# Mutational analysis of a minibinder against an XRE family transcriptional regulator

The target is a bacterial transcriptional regulator of the XRE family.

Target sequence: MFKEKFAKNLRDIRKSRKLTQEQLAELVGVDFRYISLLENAKSFPSCDLIEKLVKALNINYSELFAFDEDLSREEIENRLGELIKFISDKNLKILYNIAKEI

Starting binder sequence: SSAVEKLVERGLKIFRGNPPMLEIFLYVLPLLMKALRGEATRKELEEIVEVLEIMEEFAKQEGKPDVAKMVREAREEVEKKLQ

Predicted complex (target, then binder):
């Protein structure tokens, strides 16, 4: 489920930065027990707290929500196909040019 | 058009100025598309409901009742498919 995936990704990012839950809580200005609640999927952060987490962990928003790392090739292809239907022609050309170079 | 369809069609424009909401919308968007095609599994429908509950709550906290209503109507449509 979404909250469990978010909680696991948050924990993994925090550990990769070598931060304790208490240290992360101090950086974002919350009680340290609240970080534990987030990492156990017992709560979900507000928009304001998400912004503080992104800044404290020195990541972007997309990284905080990037928890589909085990997607199969077919699943990735299907998701890209759906997303392409909604982007502008200009942005589609940008995406195509990027994809050609990688 | 259905409430889910309206969310799919309007969501990118509505949420582009709200990075956390935009990321959550982009996560759920492919699942919403599967639901519109009748291809979503029961687990995928349950995940849509979970995500839309979060989005509805965010919209309420941000003082955007029209957005919250749009998201709620889409959530309720998906919940009917689970019953």
């Amino acid at each position: 489920m979404f909250k469990e995936k978010f909680a696991k990704n948050l924990r993994d990012i925090r550990k990769s930065r070598k931060l304790t839950q208490e240290q992360l809580a101090e950086l974002v200005g919350v009680d340290f027990r609240y970080i534990s609640l987030l990492e156990n999927a017992k709560s979900f952060p507000s928009c304001d707290l998400i912004e503080k987490l992104v800044k404290a962990l020195n990541i972007n928003y997309s990284e905080l929500f990037a928890f589909d790392e085990d997607l199969s090739r077919e699943e990735i292809e299907n998701r890209l196909g759906e997303l392409i239907k909604f982007i502008s022609d200009k942005n589609l050309k940008i995406l195509y040019n990027i994809a050609k170079e990688i | 058009s259905s409430a889910v369809e309206k969310l799919v069609e309007r969501g990118l424009k509505i949420f582009r100025g709200n990075p956390p909401m935009l990321e959550i919308f982009l996560y759920v968007l492919p699942l919403l598309m599967k639901a519109l095609r009748g291809e979503a599994t029961r687990k995928e429908l349950e995940e849509i409901v979970e995500v839309l509950e979060i989005m509805e709550e965010f919209a309420k906290q941000e003082g955007k009742p029209d957005v919250a209503k749009m998201v709620r109507e889409a959530r309720e449509e998906v919940e009917k498919k689970l019953q």

All structures and outcomes described here are computed predictions, and none has been measured experimentally.

## 1. Ile24Gln + Asp66Glu

The mutant Ile24Gln + Asp66Glu is predicted to bind more weakly than the starting design, which is retained. Binder Ile24, on helix 2, nestles among the target's Phe2, Phe44 and Phe65, whereas glutamine reaches only Phe2. Binder position 66 makes no lasting contact in either form, so the likelier cause is a polar amide placed in an aromatic cluster.

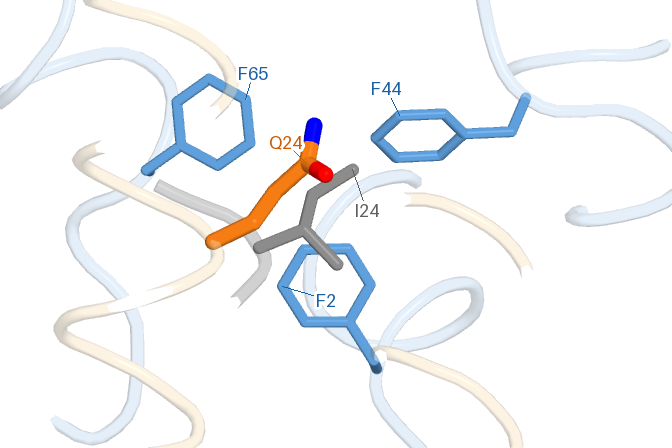
Ile24Gln beside target Phe2, Phe44 and Phe65, with the old side chain gray, the new one orange and the target's residues blue. These views use one predicted model apiece and draw its polar contacts as dashes; the text follows the consensus of the predictions, so the two can differ.

## 2. Pro19Trp + Val51Leu

Predicted binding is greatly reduced by Pro19Trp + Val51Leu, and both are discarded. In the starting binder, Pro19 rests against target Tyr61, and Val51, on helix 3, against target Phe2. Larger side chains may crowd these sites, but the mutant cannot be placed reliably on the target, so the cause is uncertain.

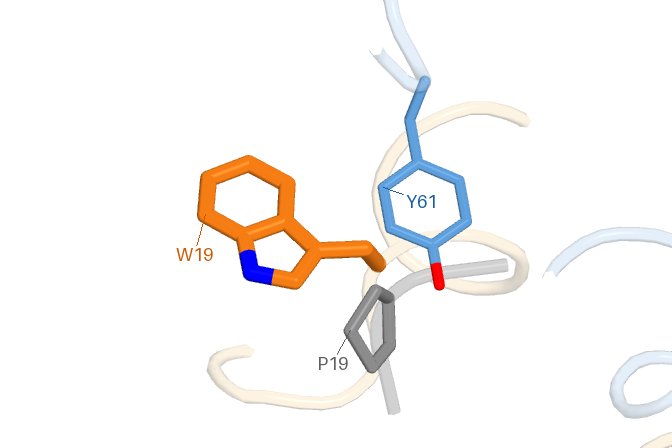
Pro19Trp beside target Tyr61.

## 3. Glu46Lys

Glu46Lys leaves predicted binding essentially unchanged and is not adopted. Either side chain at this helix 3 position only grazes target Met1, which may explain why reversing the charge matters so little.

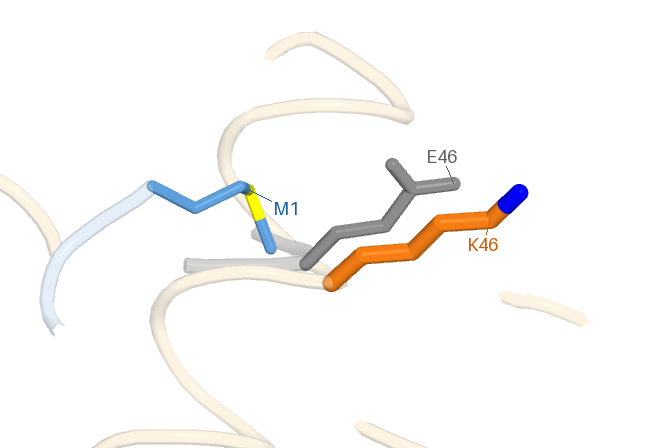
Glu46Lys beside target Met1.

## 4. Met33Ala + Glu50Trp

Met33Ala + Glu50Trp comes out far behind the starting design in the prediction. Originally, binder Met33 on helix 2 touches target Glu82, while binder Glu50 on helix 3 lies against target Met1 and Phe2 and hydrogen-bonds to the backbone of Phe2 and Lys3. Tryptophan cannot accept such bonds as a carboxylate does, but with two mutations and no dependable model of the complex, neither can be singled out.

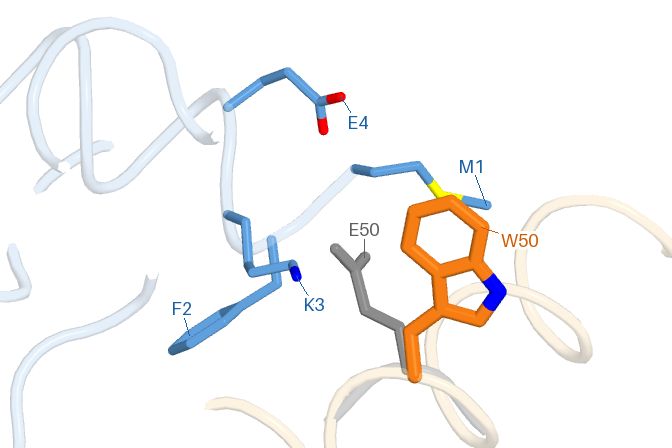
Glu50Trp, with the mutant laid onto the earlier design's pose, beside target Met1, Phe2, Lys3 and Glu4.

## 5. Lys13Glu + Glu46Lys

Lys13Glu + Glu46Lys is predicted to bind more tightly and becomes the best design so far. On helix 1, Lys13 has no stable partner, and its replacement only brushes target Ile94. Elsewhere, binder Val8 and Leu12 gain contact with target Asn91, and binder Met33 with target Ile87. Since Glu46Lys alone is neutral, Lys13Glu probably drives the gain, perhaps by removing a positive charge near target Lys90.

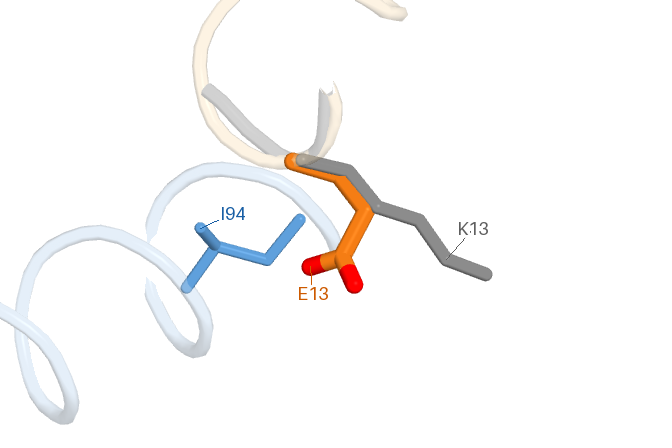
Lys13Glu, with the old binder laid onto the new pose, beside target Ile94.

## 6. Arg75Lys

Arg75Lys ranks level with the best design so far and is not kept. The exchange preserves a positive charge on helix 4, where neither residue engages the target consistently.

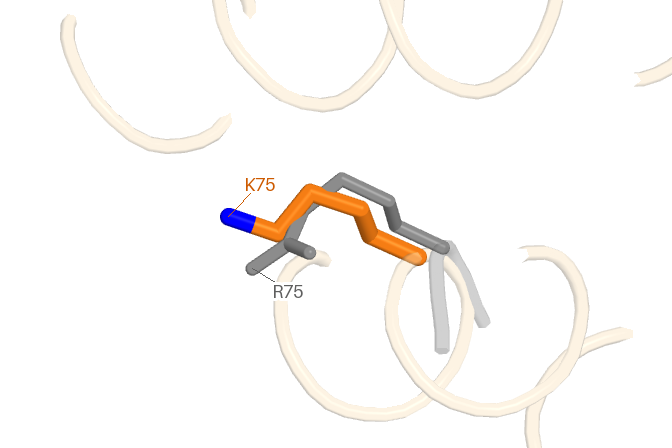
Arg75Lys, with no target residue near enough to be drawn.

## 7. Glu23Phe

Predicted binding is improved by Glu23Phe, which is carried forward. Both residues at this helix 2 position lie against target Tyr61, Ser62 and Phe65. A phenyl ring plausibly suits this largely aromatic surface better than a carboxylate, which is costly to withdraw from water. Nearby, binder Pro20 regains contact with target Cys47, and binder Leu22 reaches target Ile98.

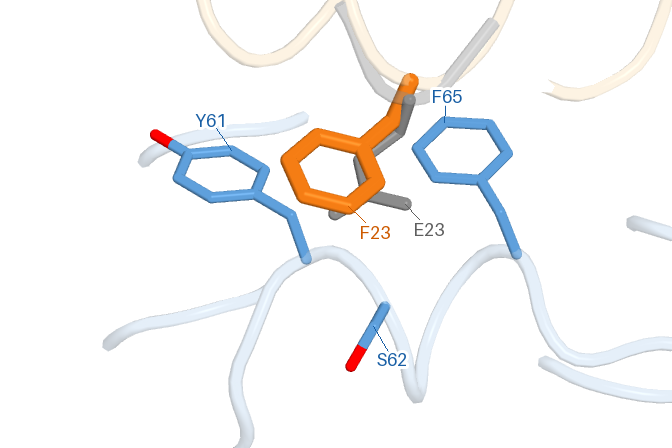
Glu23Phe beside target Tyr61, Ser62 and Phe65.

## 8. Arg37Ile + Ile54Asn

Arg37Ile + Ile54Asn ranks lower than the best design so far. On helix 2, Arg37 leans on target Phe86, a contact the shorter isoleucine loses. On helix 3, Ile54 spans target Phe2, Lys3 and Phe44, while asparagine keeps only Phe44. Either loss of packing could contribute, as could the loss of the bonds from binder Tyr27 and Glu47 to target Lys5.

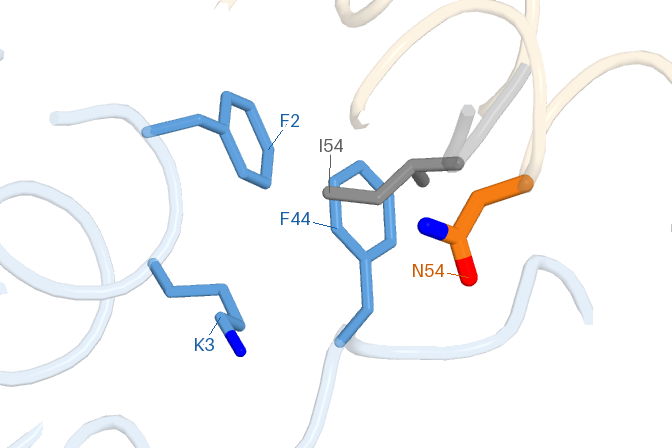
Ile54Asn beside target Phe2, Lys3 and Phe44.

## 9. Glu50Leu + Gln61Arg

The mutant Glu50Leu + Gln61Arg is predicted to bind worse and is set aside. Leucine cannot reproduce the hydrogen bonds of Glu50 to the target backbone, and the links to target Lys5 disappear again. Further along helix 3, Arg61 gives up only the marginal contact of Gln61 with target Ser46, making position 50 the more probable cause.

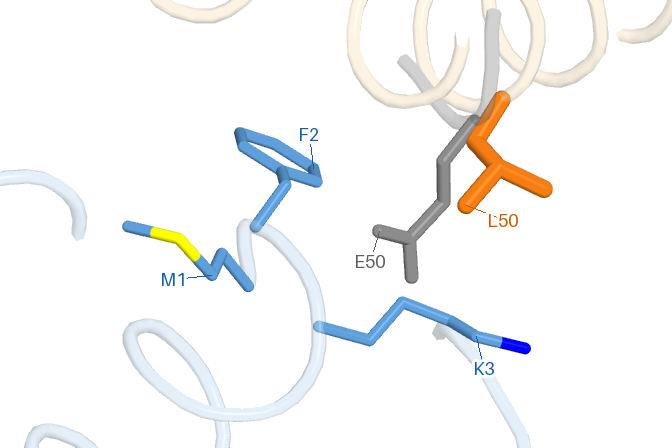
Glu50Leu beside target Met1, Phe2 and Lys3.

## 10. Ile24Asn + Glu50Ile

With Ile24Asn + Glu50Ile, predicted binding is reduced, so neither is retained. Of the target phenylalanines around Ile24, asparagine keeps only Phe65, and binder Ile50 holds none of the glutamate's contacts. The pair puts a polar group at a hydrophobic site and a hydrocarbon at a hydrogen-bonding site, and both mismatches may matter.

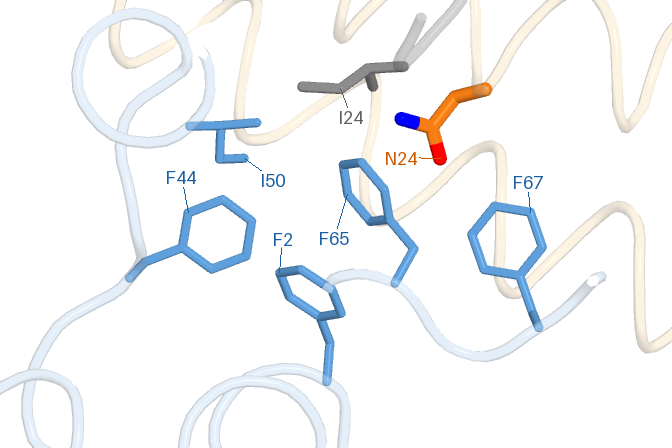
Ile24Asn beside target Phe2, Phe44, Ile50, Phe65 and Phe67.

## 11. Glu50Arg + Ile54Met

Glu50Arg + Ile54Met ranks far lower than the best design so far. Binder Met54 still meets target Phe2 and Phe44, though no longer Lys3. Binder Arg50 merely skims target Met1, and the backbone hydrogen bonds are gone. A positively charged hydrogen-bond donor seems poorly suited to a site that accommodates a carboxylate, although the methionine may share responsibility.

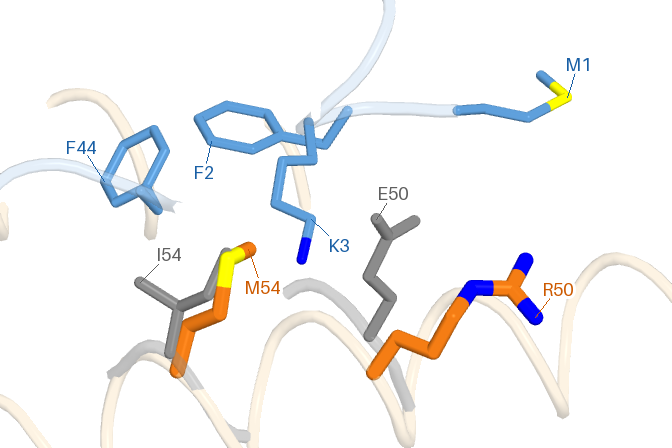
Glu50Arg + Ile54Met beside target Met1, Phe2, Lys3 and Phe44.

## 12. Glu13Tyr

Glu13Tyr is predicted to bind about as well as the best design so far, so glutamate stays. In that design, binder Glu13 forms a salt bridge with target Lys90, whereas tyrosine lies against target Ile94. One interaction may compensate for the other, or the main benefit at this position may simply be the absence of lysine.

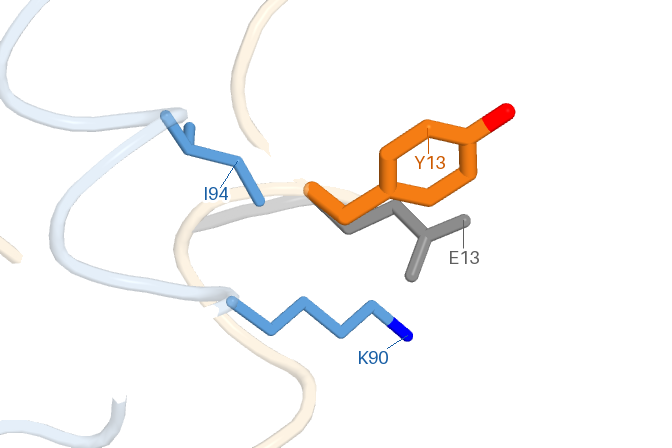
Glu13Tyr beside target Lys90 and Ile94.

## 13. Phe23Glu + Glu50Val

Phe23Glu + Glu50Val is predicted to bind much more weakly and is rejected. The restored binder Glu23 touches target Tyr61 but loses Ser62 and Phe65, while binder Val50 has no lasting hold on the target's N-terminus. The large drop is consistent with undoing a favorable mutation and removing the backbone hydrogen bonds at once.

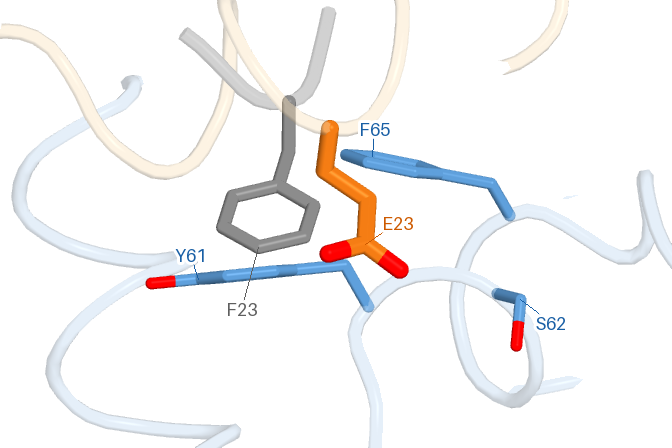
Phe23Glu beside target Tyr61, Ser62 and Phe65.

## 14. Glu9Met + Leu22Phe

Glu9Met + Leu22Phe comes out behind in the prediction and is dropped. On helix 1, methionine trades the hydrogen bond of Glu9 to target Ser88 for packing against Phe86 and Ser88. On helix 2, phenylalanine keeps the leucine's contact with target Ile98 and adds Ile94. However, binder Val8, Met33 and Arg37 lose interactions with target Asn91, Ile87 and Phe86, respectively, suggesting that the new hydrophobic contacts displace useful ones.

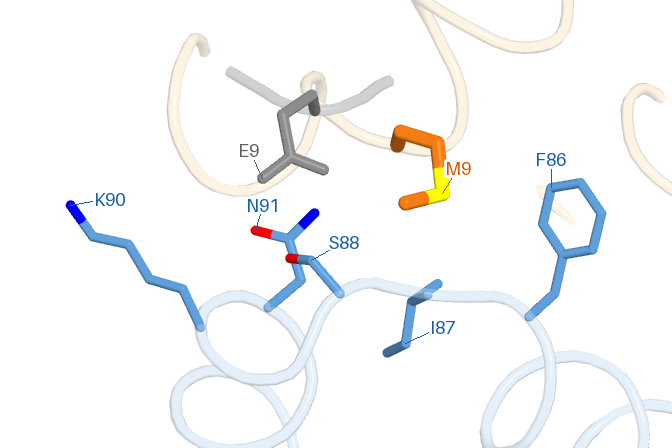
Glu9Met beside target Phe86, Ile87, Ser88, Lys90 and Asn91.

## 15. Val8Glu + Phe58His

Val8Glu + Phe58His comes out ahead in the prediction and becomes the best design so far. On helix 3, Phe58 covers target Phe44, Pro45, Ser46, Cys47 and Ile50. Histidine keeps a ring against Phe44, Ser46 and Cys47 and adds a hydrogen bond to the Pro45 backbone. Binder position 8 bonds to target Asn91 through its own backbone with either side chain. The histidine's new bond is a plausible explanation, but neither mutation is tested alone.

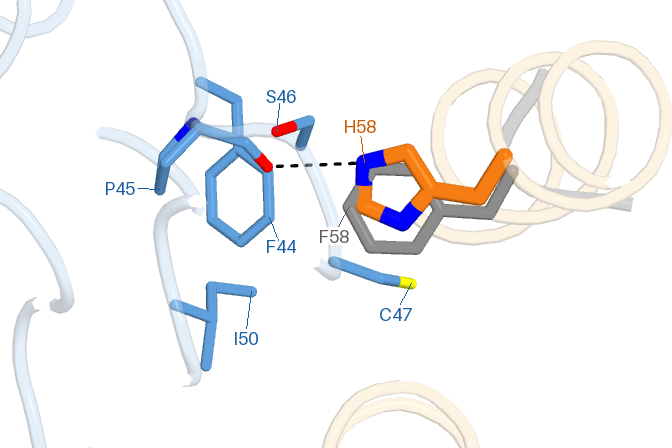
Phe58His beside target Phe44, Pro45, Ser46, Cys47 and Ile50.

## 16. Glu8Gln + Asn18Ile

Predicted binding is about the same with Glu8Gln + Asn18Ile, and neither is adopted. Binder Gln8 preserves the backbone hydrogen bond to target Asn91, suggesting that a charge is unnecessary there. Position 18, in a binder loop, only glances off target Cys47 as either residue.

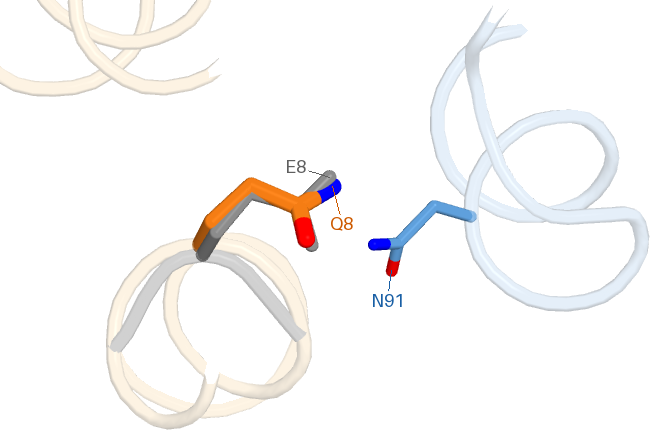
Glu8Gln beside target Asn91.

## 17. Glu50Tyr

Glu50Tyr is predicted to bind far worse, so the glutamate remains. Tyrosine touches and hydrogen-bonds to target Lys3, but loses Met1, Phe2 and the bonds to the target backbone. The salt bridge from binder Glu47 to target Lys5 also breaks. This single mutation isolates position 50 and supports the inference that its carboxylate secures the target's N-terminus.

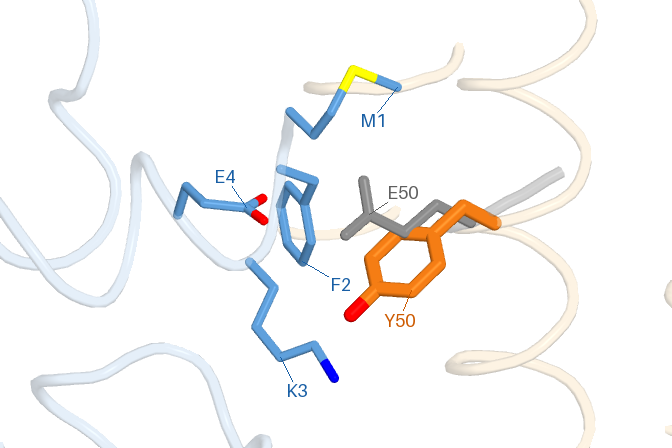
Glu50Tyr beside target Met1, Phe2, Lys3 and Glu4.

## 18. Glu9Ala + Val49Leu

Glu9Ala + Val49Leu leaves predicted binding effectively unchanged and is not kept. The backbone hydrogen bond from binder position 9 to target Asn91 fades to a light touch and appears dispensable. Position 49, on helix 3, has no persistent target contact before or after.

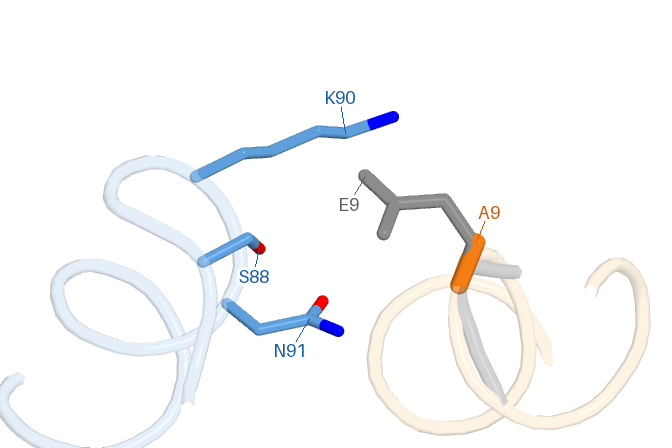
Glu9Ala beside target Ser88, Lys90 and Asn91.

## The final design and the target's preferences

The best design overall carries Val8Glu + Lys13Glu + Glu23Phe + Glu46Lys + Phe58His. It is predicted to bind far better than the starting design, and its interface is modelled with confidence.

Final binder sequence: SSAVEKLEERGLEIFRGNPPMLFIFLYVLPLLMKALRGEATRKELKEIVEVLEIMEEHAKQEGKPDVAKMVREAREEVEKKLQ

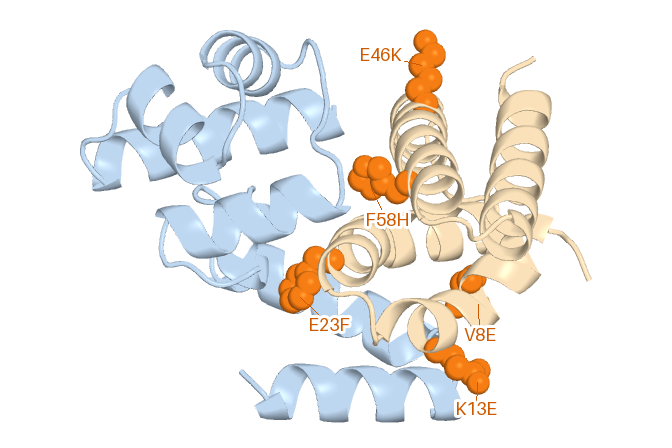
The whole final complex, with the target pale blue, the binder pale orange and the side chains that differ from the start as orange spheres.

The predictions favor a hydrophobic center on binder helices 2 and 3, where Phe23, Ile24, Tyr27, Val51 and Ile54 together cover the target's Phe2, Phe44, Tyr61, Phe65 and Phe67. Phenylalanine is preferred to glutamate at binder position 23. Beside this center, they favor side chains that hydrogen-bond to the target backbone: above all Glu50, and more tentatively His58. Binder Glu47 adds a salt bridge to target Lys5, which many lower-ranked mutants lose. On helix 1, glutamate or tyrosine appears preferable to lysine at position 13, while binder positions 18, 46, 49 and 75 tolerate the substitutions tried.

The clearest change to avoid is replacing Glu50, since every mutant that does so ranks lower. Paired mutations also argue, less directly, against polar residues at binder positions 24 and 54, added bulk at 19 and 51, and large hydrophobic replacements at 9 and 22.